The target is a TIGR01244 family phosphatase from Oceanospirillales, or possibly one domain of it.

Target sequence: MKYQALSPRYAVAPQIEPQDVTTIKSDGFSIVICNRPDGEVDGQPSADSIRAACEEAGLTFEFCPMTGPNADPADVARLRELLQGESKIFAYCRTGNRSSVFYQLAQE

Its site combined an N-terminal patch (Lys2 to Gln4, Val12 to Pro14), a loop running into a helix (Arg94 to Val101), and neighbouring loops at Glu40 and at Met66 to Pro69. The binder was an antibody Fv, numbered sequentially along each chain.

Starting design: VH: QVQLVQSGAEVKKPGASVKVSCKASGYTNTFFLIQWVRQAPGQGLEWMGEISYPFGDTEYTENFKDRVTMTRDTSTSTVYMELSSLRSEDTAVYYCARATETLDGGRYFGVWGQGTLVTVSS VL: DIQMTQSPSSLSASVGDRVTITCGASENIRSYLNWYQQKPGKAPKLLIYGASNLADGVPSRFSGSGSGTDFTLTISSLQPEDFATYYCQNGWGGTLTFGQGTKVEIK

Computed backbone of the complex, before any changes:
């Protein structure tokens, strides 16, 4: 609907709103990753507002912003750890592109 | 390589609508943005807006938001720009372009369609 | 919305000349500034992205510099194929505004 599955356990999406978290949970996701730095455009929901919604819904939230030509190696290592488990992961940024690249980097 | 091929020239009367197509080929991922840019005769480039190819989300400039509609058909790899309530000042070449989004969120237009002349005359 | 102002609006130059075109942004756009070349009857062609990164296939006589609000495109030794109109563009935020263009003509 608002996301595209790249694997059975990893999906990517454009920017979400805090109220979307309940739908994300009901669709079976338990981990939400934000690949978007705060403040890219006016009116952008903060990562902390999404984190708060995730915490209220019982979802794990990971803030892994991509701000340069490469992703932070620690964030990529964190995603590799999460992919070892069974949890479904929902990753978002502005368009889904950075979240897709993030997944590709973790596969290397 | 990504290539963008646009539909042919159009002649319209004031008050009509025009729908220009932009077909993408040769891309290696689906997460790209199609831009629409127009250029009136002898004038500069005017950015009209963009559409997210995978999700169909749009952003329009204020000048066009009430008259422009951008859509896409992922089954044919085609994006459409429809401009309604045409006026003579809408006579222009309309370009589609593919934006590359950098990992830090910047955008630049590396691939352009050939342009579509739309002539609005009474 | 961000306004992009180019200077000059036109210039005349000879082959071999060093040409400099400036672009000012009405707000700080960091380094998210792009440059395009357009020849009559043709689509624009990307030259520089992110203020200073040369696009693939673009000759090294083209260079870009600047950050914040003030940016420059330089052609170190003008060639016959460089007579064209040049546009800067904001690459950040909600609106991706172009400058008004700079026409480079043969003297």
């Amino acid at each position: 609907m608002k996301y595209q599955a790249l694997s059975p356990r990893y999906a990517v999406a454009p920017q979400i709103e805090p109220q979307d978290v309940t739908t994300i949970k009901s669709d079976g996701f338990s981990i939400v990753i934000c690949n978007r730095p705060d403040g890219e455009v006016d009116g952008q929901p903060s990562a902390d507002s999404i984190r708060a919604a995730c915490e209220e819904a019982g979802l794990t939230f990971e803030f892994c912003p991509m701000t340069g030509p490469n992703a932070d190696p620690a964030d990529v290592a964190r995603l590799r750890e999460l992919l070892q488990g069974e949890s479904k992961i929902f990753a978002y940024c502005r368009t889904g592109n950075r979240s897709s690249v993030f997944y590709q980097l973790a596969q290397e | 390589q990504v290539q963008l091929v646009q539909s042919g020239a159009e002649v319209k009367k004031p008050g009509a609508s025009v729908k220009v197509s932009c077909k993408a080929s040769g891309y290696t991922n689906t997460f790209f943005l199609i831009q629409w840019v127009r250029q009136a005769p002898g004038q500069g480039l005017e950015w009209m807006g963009e559409i997210s190819y995978p999700f169909g989300d749009t952003e329009y400039t204020e000048n066009f938001k009430d008259r422009v509609t951008m859509t896409r058909d992922t089954s044919t790899s085609t994006v459409y720009m429809e401009l309604s309530s045409l006026r003579s000042e809408d006579t222009a070449v309309y370009y589609c372009a593919r934006a590359t989004e950098t990992l830090d969120g910047g955008r630049y237009f590396g691939v352009w369609g050939q342009g579509t002349l739309v002539t609005v005359s009474s | 919305d961000i306004q992009m102002t180019q200077s000059p609006s036109s210039l005349s130059a000879s082959v071999g000349d060093r040409v400099t075109i400036t672009c000012g942004a009405s707000e700080n756009i960091r380094s998210y500034l792009n440059w395009y070349q357009q020849k009559p009857g043709k689509a624009p062609k990307l030259l520089i992205y992110g203020a200073s990164n040369l696009a693939d296939g673009v000759p090294s006589r083209f260079s870009g510099s600047g950050s914040g609000t003030d940016f420059t495109l330089t052609i170190s030794s003008l060639q016959p194929e460089d007579f064209a109109t040049y546009y800067c563009q904001n690459g950040w935020g909600g609106t991706l505004t172009f400058g008004q263009g700079t026409k480079v003509e043969i003297k």

All structures and binding effects here were computed, and none was measured.

## Trial 1: light-chain Gly93Trp

Light-chain Gly93, in CDR-L3, only grazed the target's Glu40. With tryptophan there, computed binding went down sharply, and no reliable pose emerged. The loop may have lacked room for a large ring, or needed glycine's backbone freedom.

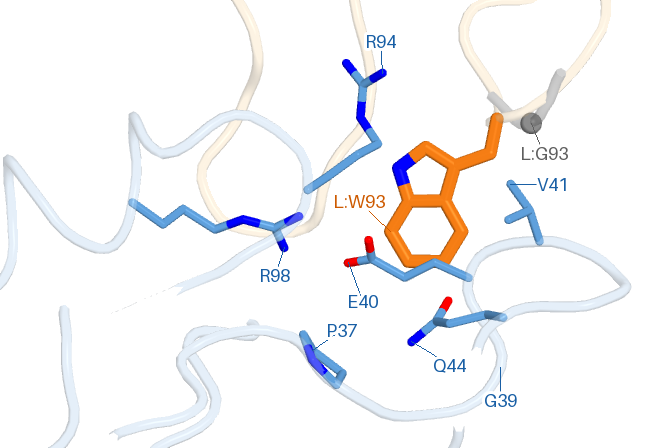
Light-chain Gly93Trp overlaid near the target's Glu40, Val41 and Arg94, with the old side chain gray, the new one orange and target residues blue. Here and below, any dashes link polar atoms that lie close in one sampled model; the text follows the consensus of the predictions, so the two can differ.

## Trial 2: heavy-chain Arg107Leu and light-chain Gly94Phe

Heavy-chain Arg107, in CDR-H3, sat near the like-charged target Arg94, while light-chain Gly94 brushed the target's Val41. The pair of swaps sent computed binding far down and left the pose uncertain. Any relief of charge repulsion was apparently outweighed, but neither swap could be blamed individually.

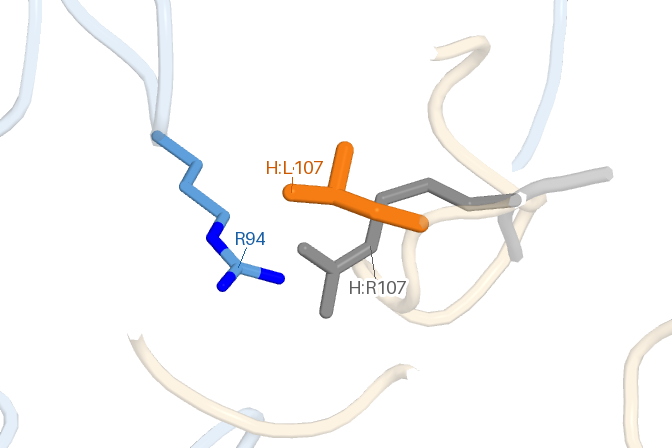
Heavy-chain Arg107Leu beside the target's Arg94.

## Trial 3: heavy-chain Leu33Tyr

Heavy-chain Leu33, in CDR-H1, rested against the target's Thr95. Computed binding went down steeply with tyrosine, and the complex could not be placed with confidence. A long, rigid ring probably fitted poorly in the space leucine had filled.

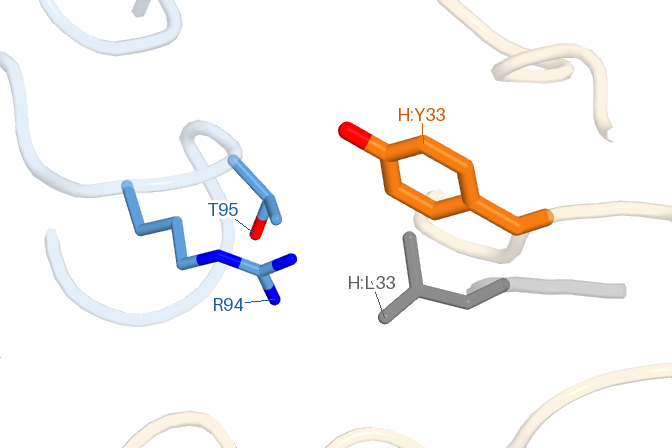
Heavy-chain Leu33Tyr with the target's Arg94 and Thr95.

## Trial 4: heavy-chain Gly110Asp

Heavy-chain Gly110, at the base of CDR-H3, had no lasting contact with the target. Computed binding went up, and this variant became the best design so far.

The aspartate did not reach the target either, but heavy-chain Glu101 now packed against the target's Thr95, its hydrogen-bond partner. Aspartate is common at this spot in antibodies and may have steadied the loop from its base.

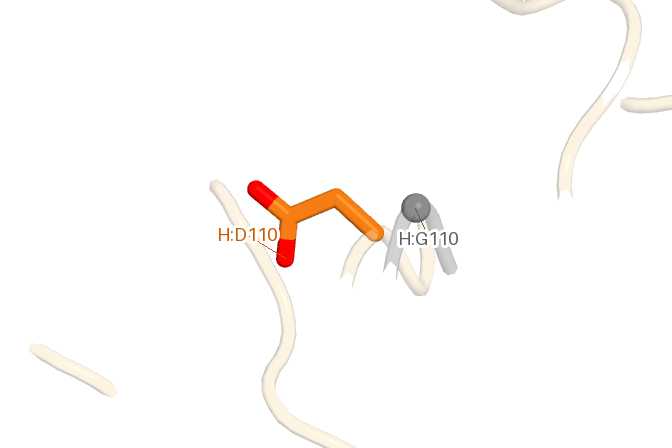
Heavy-chain Gly110Asp, with no target residue near enough to draw.

## Trial 5: light-chain Ser31Asn

Light-chain Ser31, in CDR-L1, lay clear of the target. Asparagine left computed binding essentially unchanged and was not kept. It made no steady contact either, so one small polar residue probably served as well as another.

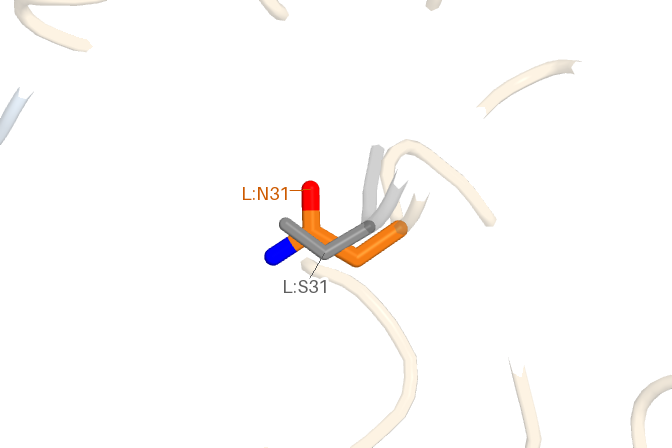
Light-chain Ser31Asn, with no target residue within drawing range.

## Trial 6: heavy-chain Asp57Thr and light-chain Tyr32His

Heavy-chain Asp57, in CDR-H2, formed a salt bridge with the target's Lys2, whereas light-chain Tyr32 had no steady partner on the target. Together the swaps took computed binding up, and both joined Asp110 in the best design so far.

Neither new residue held a target contact. The salt bridge was gone, as was a contact between heavy-chain Phe31 and the target's Leu6. The contacts did not explain the gain, and neither swap could be credited alone, but that salt bridge was evidently dispensable in this combination.

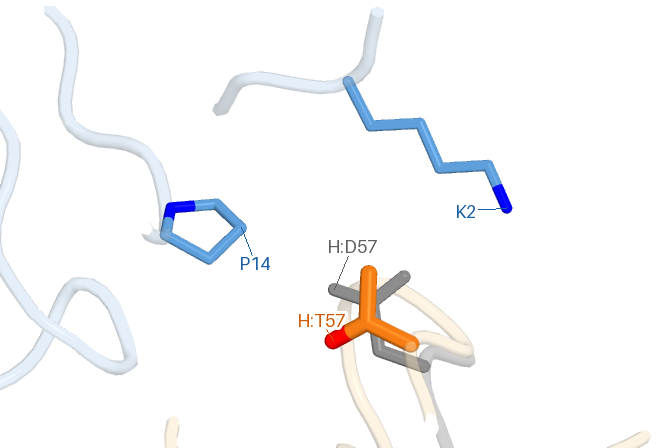
Heavy-chain Asp57Thr near the target's Lys2 and Pro14.

## Trial 7: heavy-chain Phe55Tyr

Heavy-chain Phe55, in CDR-H2, lay against the target's Lys2, Tyr3, Gln4 and Pro14, and had a backbone hydrogen bond to Lys2. Adding a hydroxyl drove computed binding a long way down.

Tyrosine hydrogen-bonded to the backbone of the target's Val12, but lost the Gln4 packing and the bond to Lys2. Heavy-chain Leu103 also left the target's Met66. Accommodating the hydroxyl probably displaced a well-seated ring, at a cost the new bond could not repay.

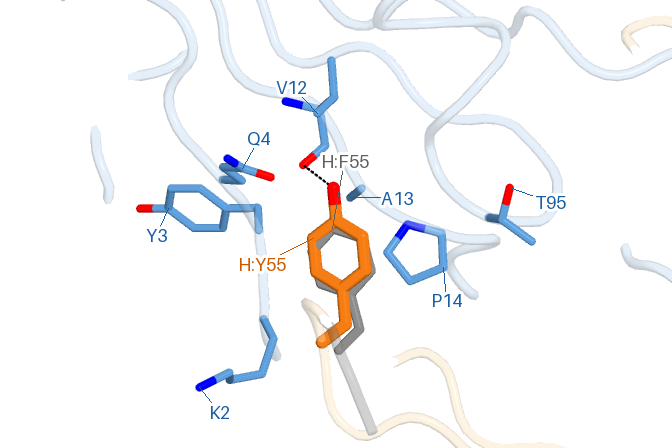
Heavy-chain Phe55Tyr among the target's Lys2, Tyr3, Gln4, Val12 and Pro14.

## Trial 8: heavy-chain Glu50Asp and light-chain Gly93His

Heavy-chain Glu50, in CDR-H2, made a salt bridge with the target's Arg94, and light-chain Gly93 lightly touched the target's Glu40 and Val41. Computed binding went down heavily, with no dependable pose. The shorter acid may have fallen short of Arg94, or histidine may have suited CDR-L3 as poorly as tryptophan had. The trial could not separate these.

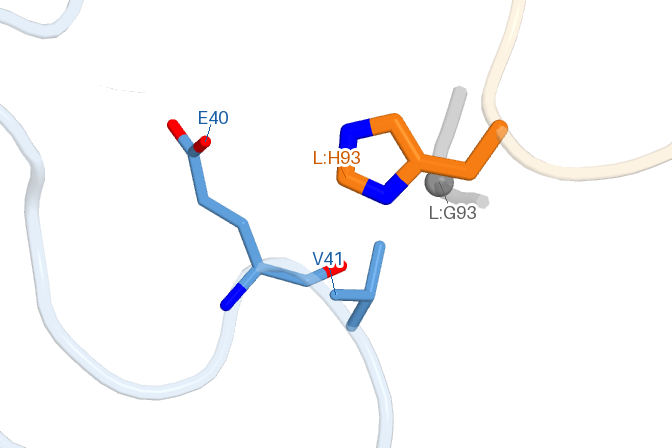
Light-chain Gly93His near the target's Glu40 and Val41.

## Trial 9: heavy-chain Phe31Gly

Heavy-chain Phe31, in CDR-H1, nestled against the target's Val12, Gly96, Asn97 and Ser100. Without its side chain, computed binding went far down and no convincing pose remained. The ring had spanned the target's strand and the start of its helix, so it likely served as an anchor.

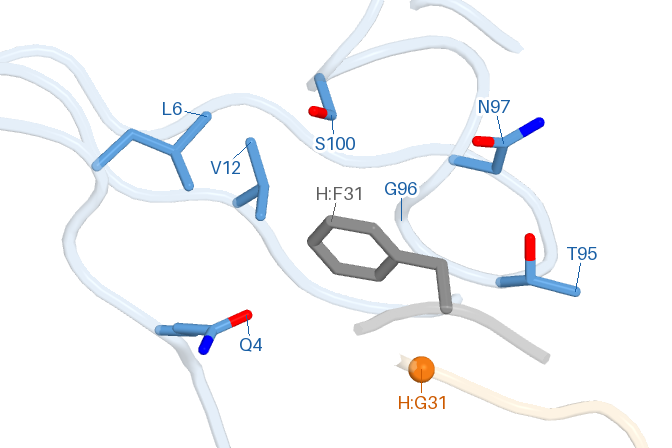
Heavy-chain Phe31Gly overlaid near the target's Val12, Gly96, Asn97 and Ser100.

## Trial 10: heavy-chain Leu33Phe

This swap put a ring without a hydroxyl in place of heavy-chain Leu33, which contacted the target's Thr95. The result was a large step down in computed binding and an unresolved pose. Since phenylalanine fared like tyrosine, the ring's size or shape was the likelier problem in both.

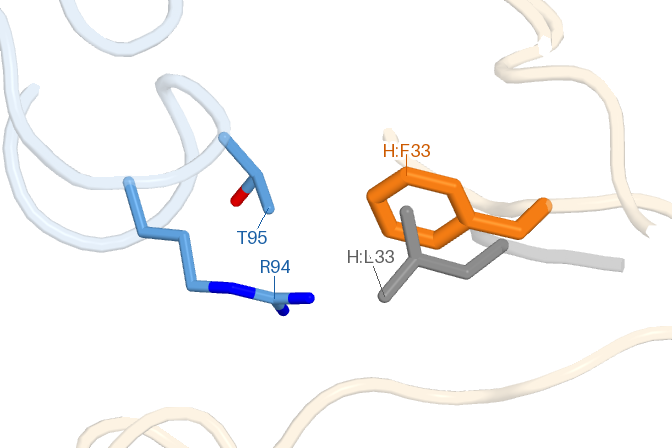
Heavy-chain Leu33Phe beside the target's Arg94 and Thr95.

## Trial 11: heavy-chain Thr102Ser and Leu103Thr

In CDR-H3, heavy-chain Thr102 skimmed the target's Arg98, while heavy-chain Leu103 packed against the target's Met66, Pro69, Arg98 and Val101. Computed binding went down with the two smaller residues.

Ser102 kept the light touch. Thr103 gained a hydrogen bond to the backbone of the target's Gly68, but stopped packing against Arg98. Poorer filling of a largely hydrophobic patch was a plausible cause, although Ser102 may have contributed.

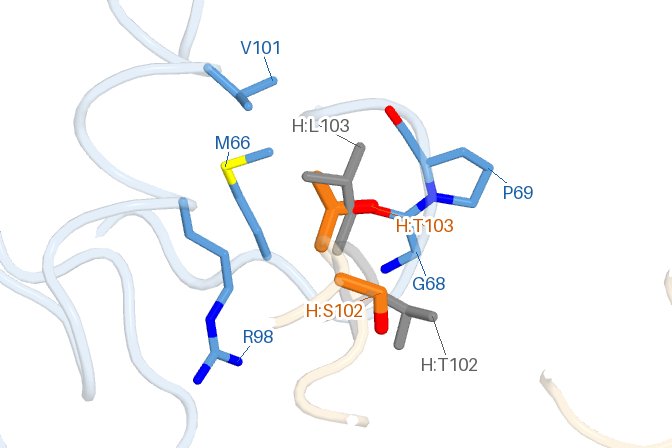
Heavy-chain Thr102Ser and Leu103Thr with the target's Met66, Gly68, Pro69, Arg98 and Val101.

## Trial 12: heavy-chain Phe55Ala

Heavy-chain Phe55 covered the target's Lys2 to Gln4 stretch and Pro14. Trimming it to alanine brought computed binding sharply down.

The binder shifted, leaving Ala55 against the target's Gly96. Heavy-chain Phe31 traded the target's Val12 and Gly96 for Val101, and heavy-chain Glu101 lost its hydrogen bond to the target's Thr95. New contacts elsewhere in CDR-H2 did not compensate. Taken with the tyrosine result, this suggested that phenylalanine's close fit held the binder in register.

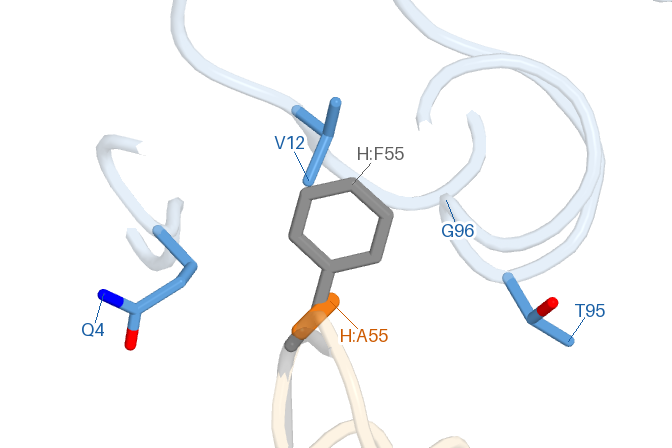
Heavy-chain Phe55Ala, with the designs superimposed, near the target's Gln4, Val12, Thr95 and Gly96.

## Trial 13: heavy-chain Thr30Met

Heavy-chain Thr30, in CDR-H1, only just reached the target's Gln4. Computed binding held about level with methionine, so threonine stayed. Met30 did pack against Gln4, while heavy-chain Leu103 exchanged the target's Met66 for Gly68. A flexible side chain at the rim may have gained too little to pay for being ordered.

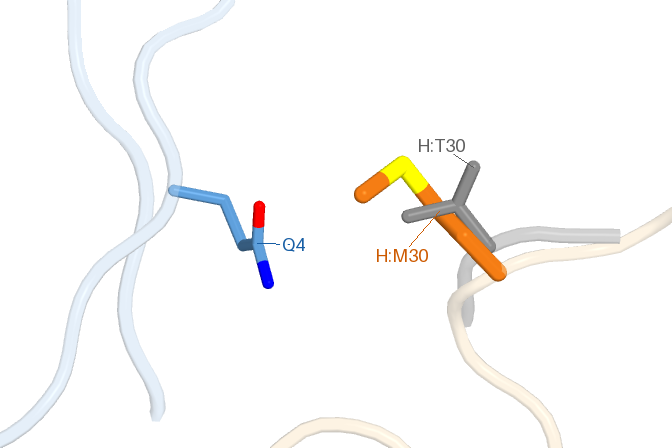
Heavy-chain Thr30Met next to the target's Gln4.

## Trial 14: heavy-chain Leu103Tyr

Heavy-chain Leu103 occupied the patch formed by the target's Met66, Pro69, Arg98 and Val101. Tyrosine pulled computed binding far down.

It touched the target's Gly68, Pro69 and Val101 and made a backbone hydrogen bond with Arg98, but no longer packed against Arg98 or Met66. As with threonine, a new hydrogen bond came with a poorer result, suggesting that this patch preferred a medium-sized aliphatic group.

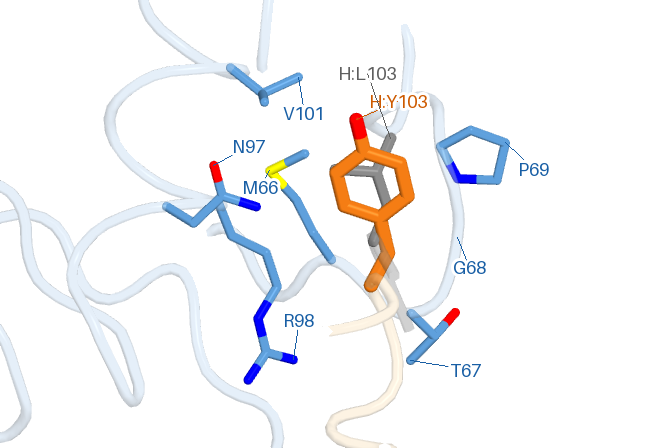
Heavy-chain Leu103Tyr with the target's Met66, Gly68, Pro69, Arg98 and Val101.

## Trial 15: heavy-chain Asp104Lys

Heavy-chain Asp104, in CDR-H3, leaned on the target's Thr67. When its charge was reversed, computed binding went down markedly.

The pose moved. Lys104 formed a backbone-to-backbone hydrogen bond with the target's Thr67, and light-chain Arg30 bonded to the backbone of the target's Gly39. Heavy-chain Leu103, however, left the target's Met66, Pro69 and Val101 for Thr67. Unseating that leucine was probably costly, and added positive charge may have been unwelcome at an arginine-bearing site.

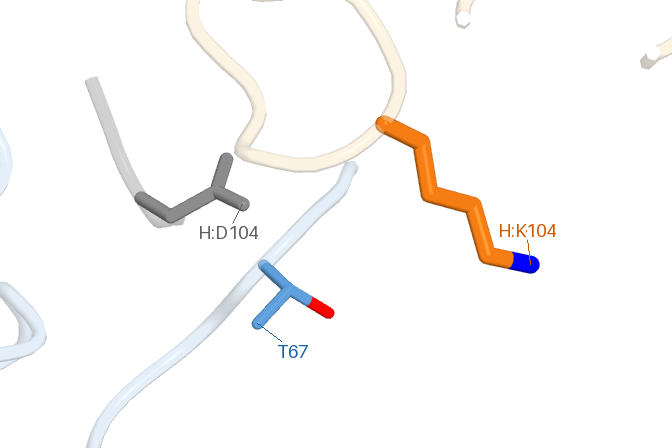
Heavy-chain Asp104Lys, with the designs superimposed, beside the target's Thr67.

## Trial 16: heavy-chain Leu33Ile

Heavy-chain Leu33, the residue against the target's Thr95, was exchanged for its isomer. Computed binding went down, though less than with the aromatics. Isoleucine still packed against Thr95, so the contacts alone gave no explanation. Its branch nearer the backbone may have sat less comfortably in a space sensitive to shape.

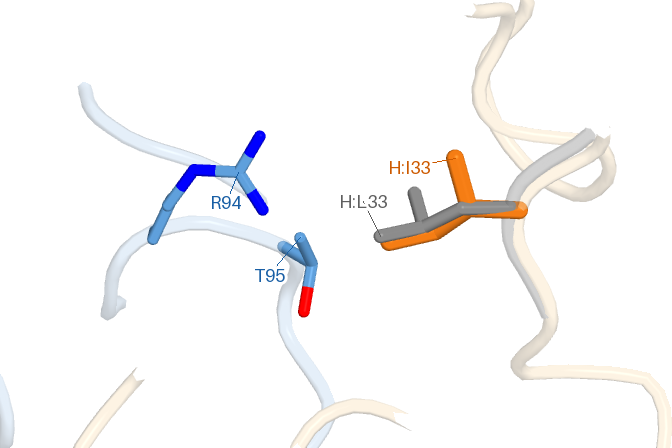
Heavy-chain Leu33Ile near the target's Arg94 and Thr95.

## Trial 17: heavy-chain Pro54Leu

Heavy-chain Pro54, in CDR-H2, made no consistent contact with the target. With leucine, computed binding went up, and the swap was kept.

Leu54 packed against the target's Gln4. Light-chain Trp92 also gained contact with the target's Glu40, while heavy-chain Leu103 lost the target's Met66. Leucine probably extended the surface already covered by heavy-chain Phe55, and removing proline may have let the loop settle. Since Met30 had reached Gln4 without benefit, that contact may not have been the whole reason.

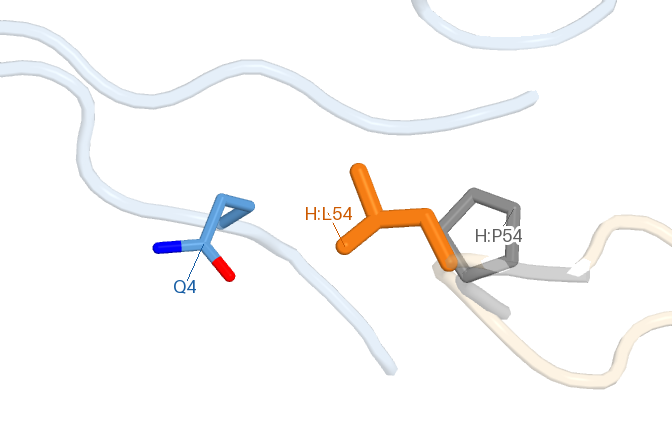
Heavy-chain Pro54Leu beside the target's Gln4.

## The resulting design

The overall best carried heavy-chain Pro54Leu, Asp57Thr and Gly110Asp with light-chain Tyr32His. Its computed binding was far above that of the starting design, and its interface was predicted with confidence.

Final design: VH: QVQLVQSGAEVKKPGASVKVSCKASGYTNTFFLIQWVRQAPGQGLEWMGEISYLFGTTEYTENFKDRVTMTRDTSTSTVYMELSSLRSEDTAVYYCARATETLDGGRYFDVWGQGTLVTVSS VL: DIQMTQSPSSLSASVGDRVTITCGASENIRSHLNWYQQKPGKAPKLLIYGASNLADGVPSRFSGSGSGTDFTLTISSLQPEDFATYYCQNGWGGTLTFGQGTKVEIK

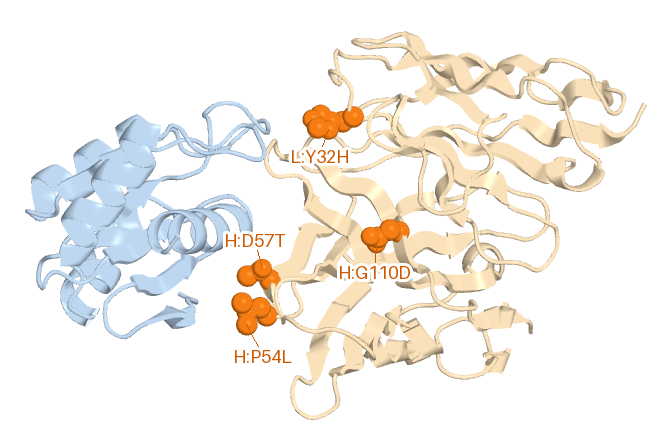
The final complex, with the target pale blue, the binder pale orange and the side chains that differ from the start as orange spheres.

## What this target wants from a binder

The predictions favored an interface carried by closely fitted hydrophobic heavy-chain residues. They preferred phenylalanine at 31, between the target's Val12 and helix, and at 55, over its N-terminal patch. Leucine suited 33 against the target's Thr95, 54 against its Gln4, and 103 against its Pro69, Arg98 and Val101.

Heavy-chain Glu50 and Glu101 supplied salt bridges to the target's Arg94, and Glu101 also hydrogen-bonded to Thr95, though neither acid was tested alone. Aspartate was favored over lysine at heavy-chain 104 and over glycine at 110, which lay outside the contact surface. Heavy-chain Thr57 and light-chain His32 were supported only as a pair.

The predictions argued against shrinking either heavy-chain phenylalanine, putting rings at heavy-chain 33 or 103, and trading snug packing for a hydrogen bond. Bulky replacements for light-chain Gly93 and Gly94 appeared only in poorly ranked designs, although only Gly93Trp was tested by itself.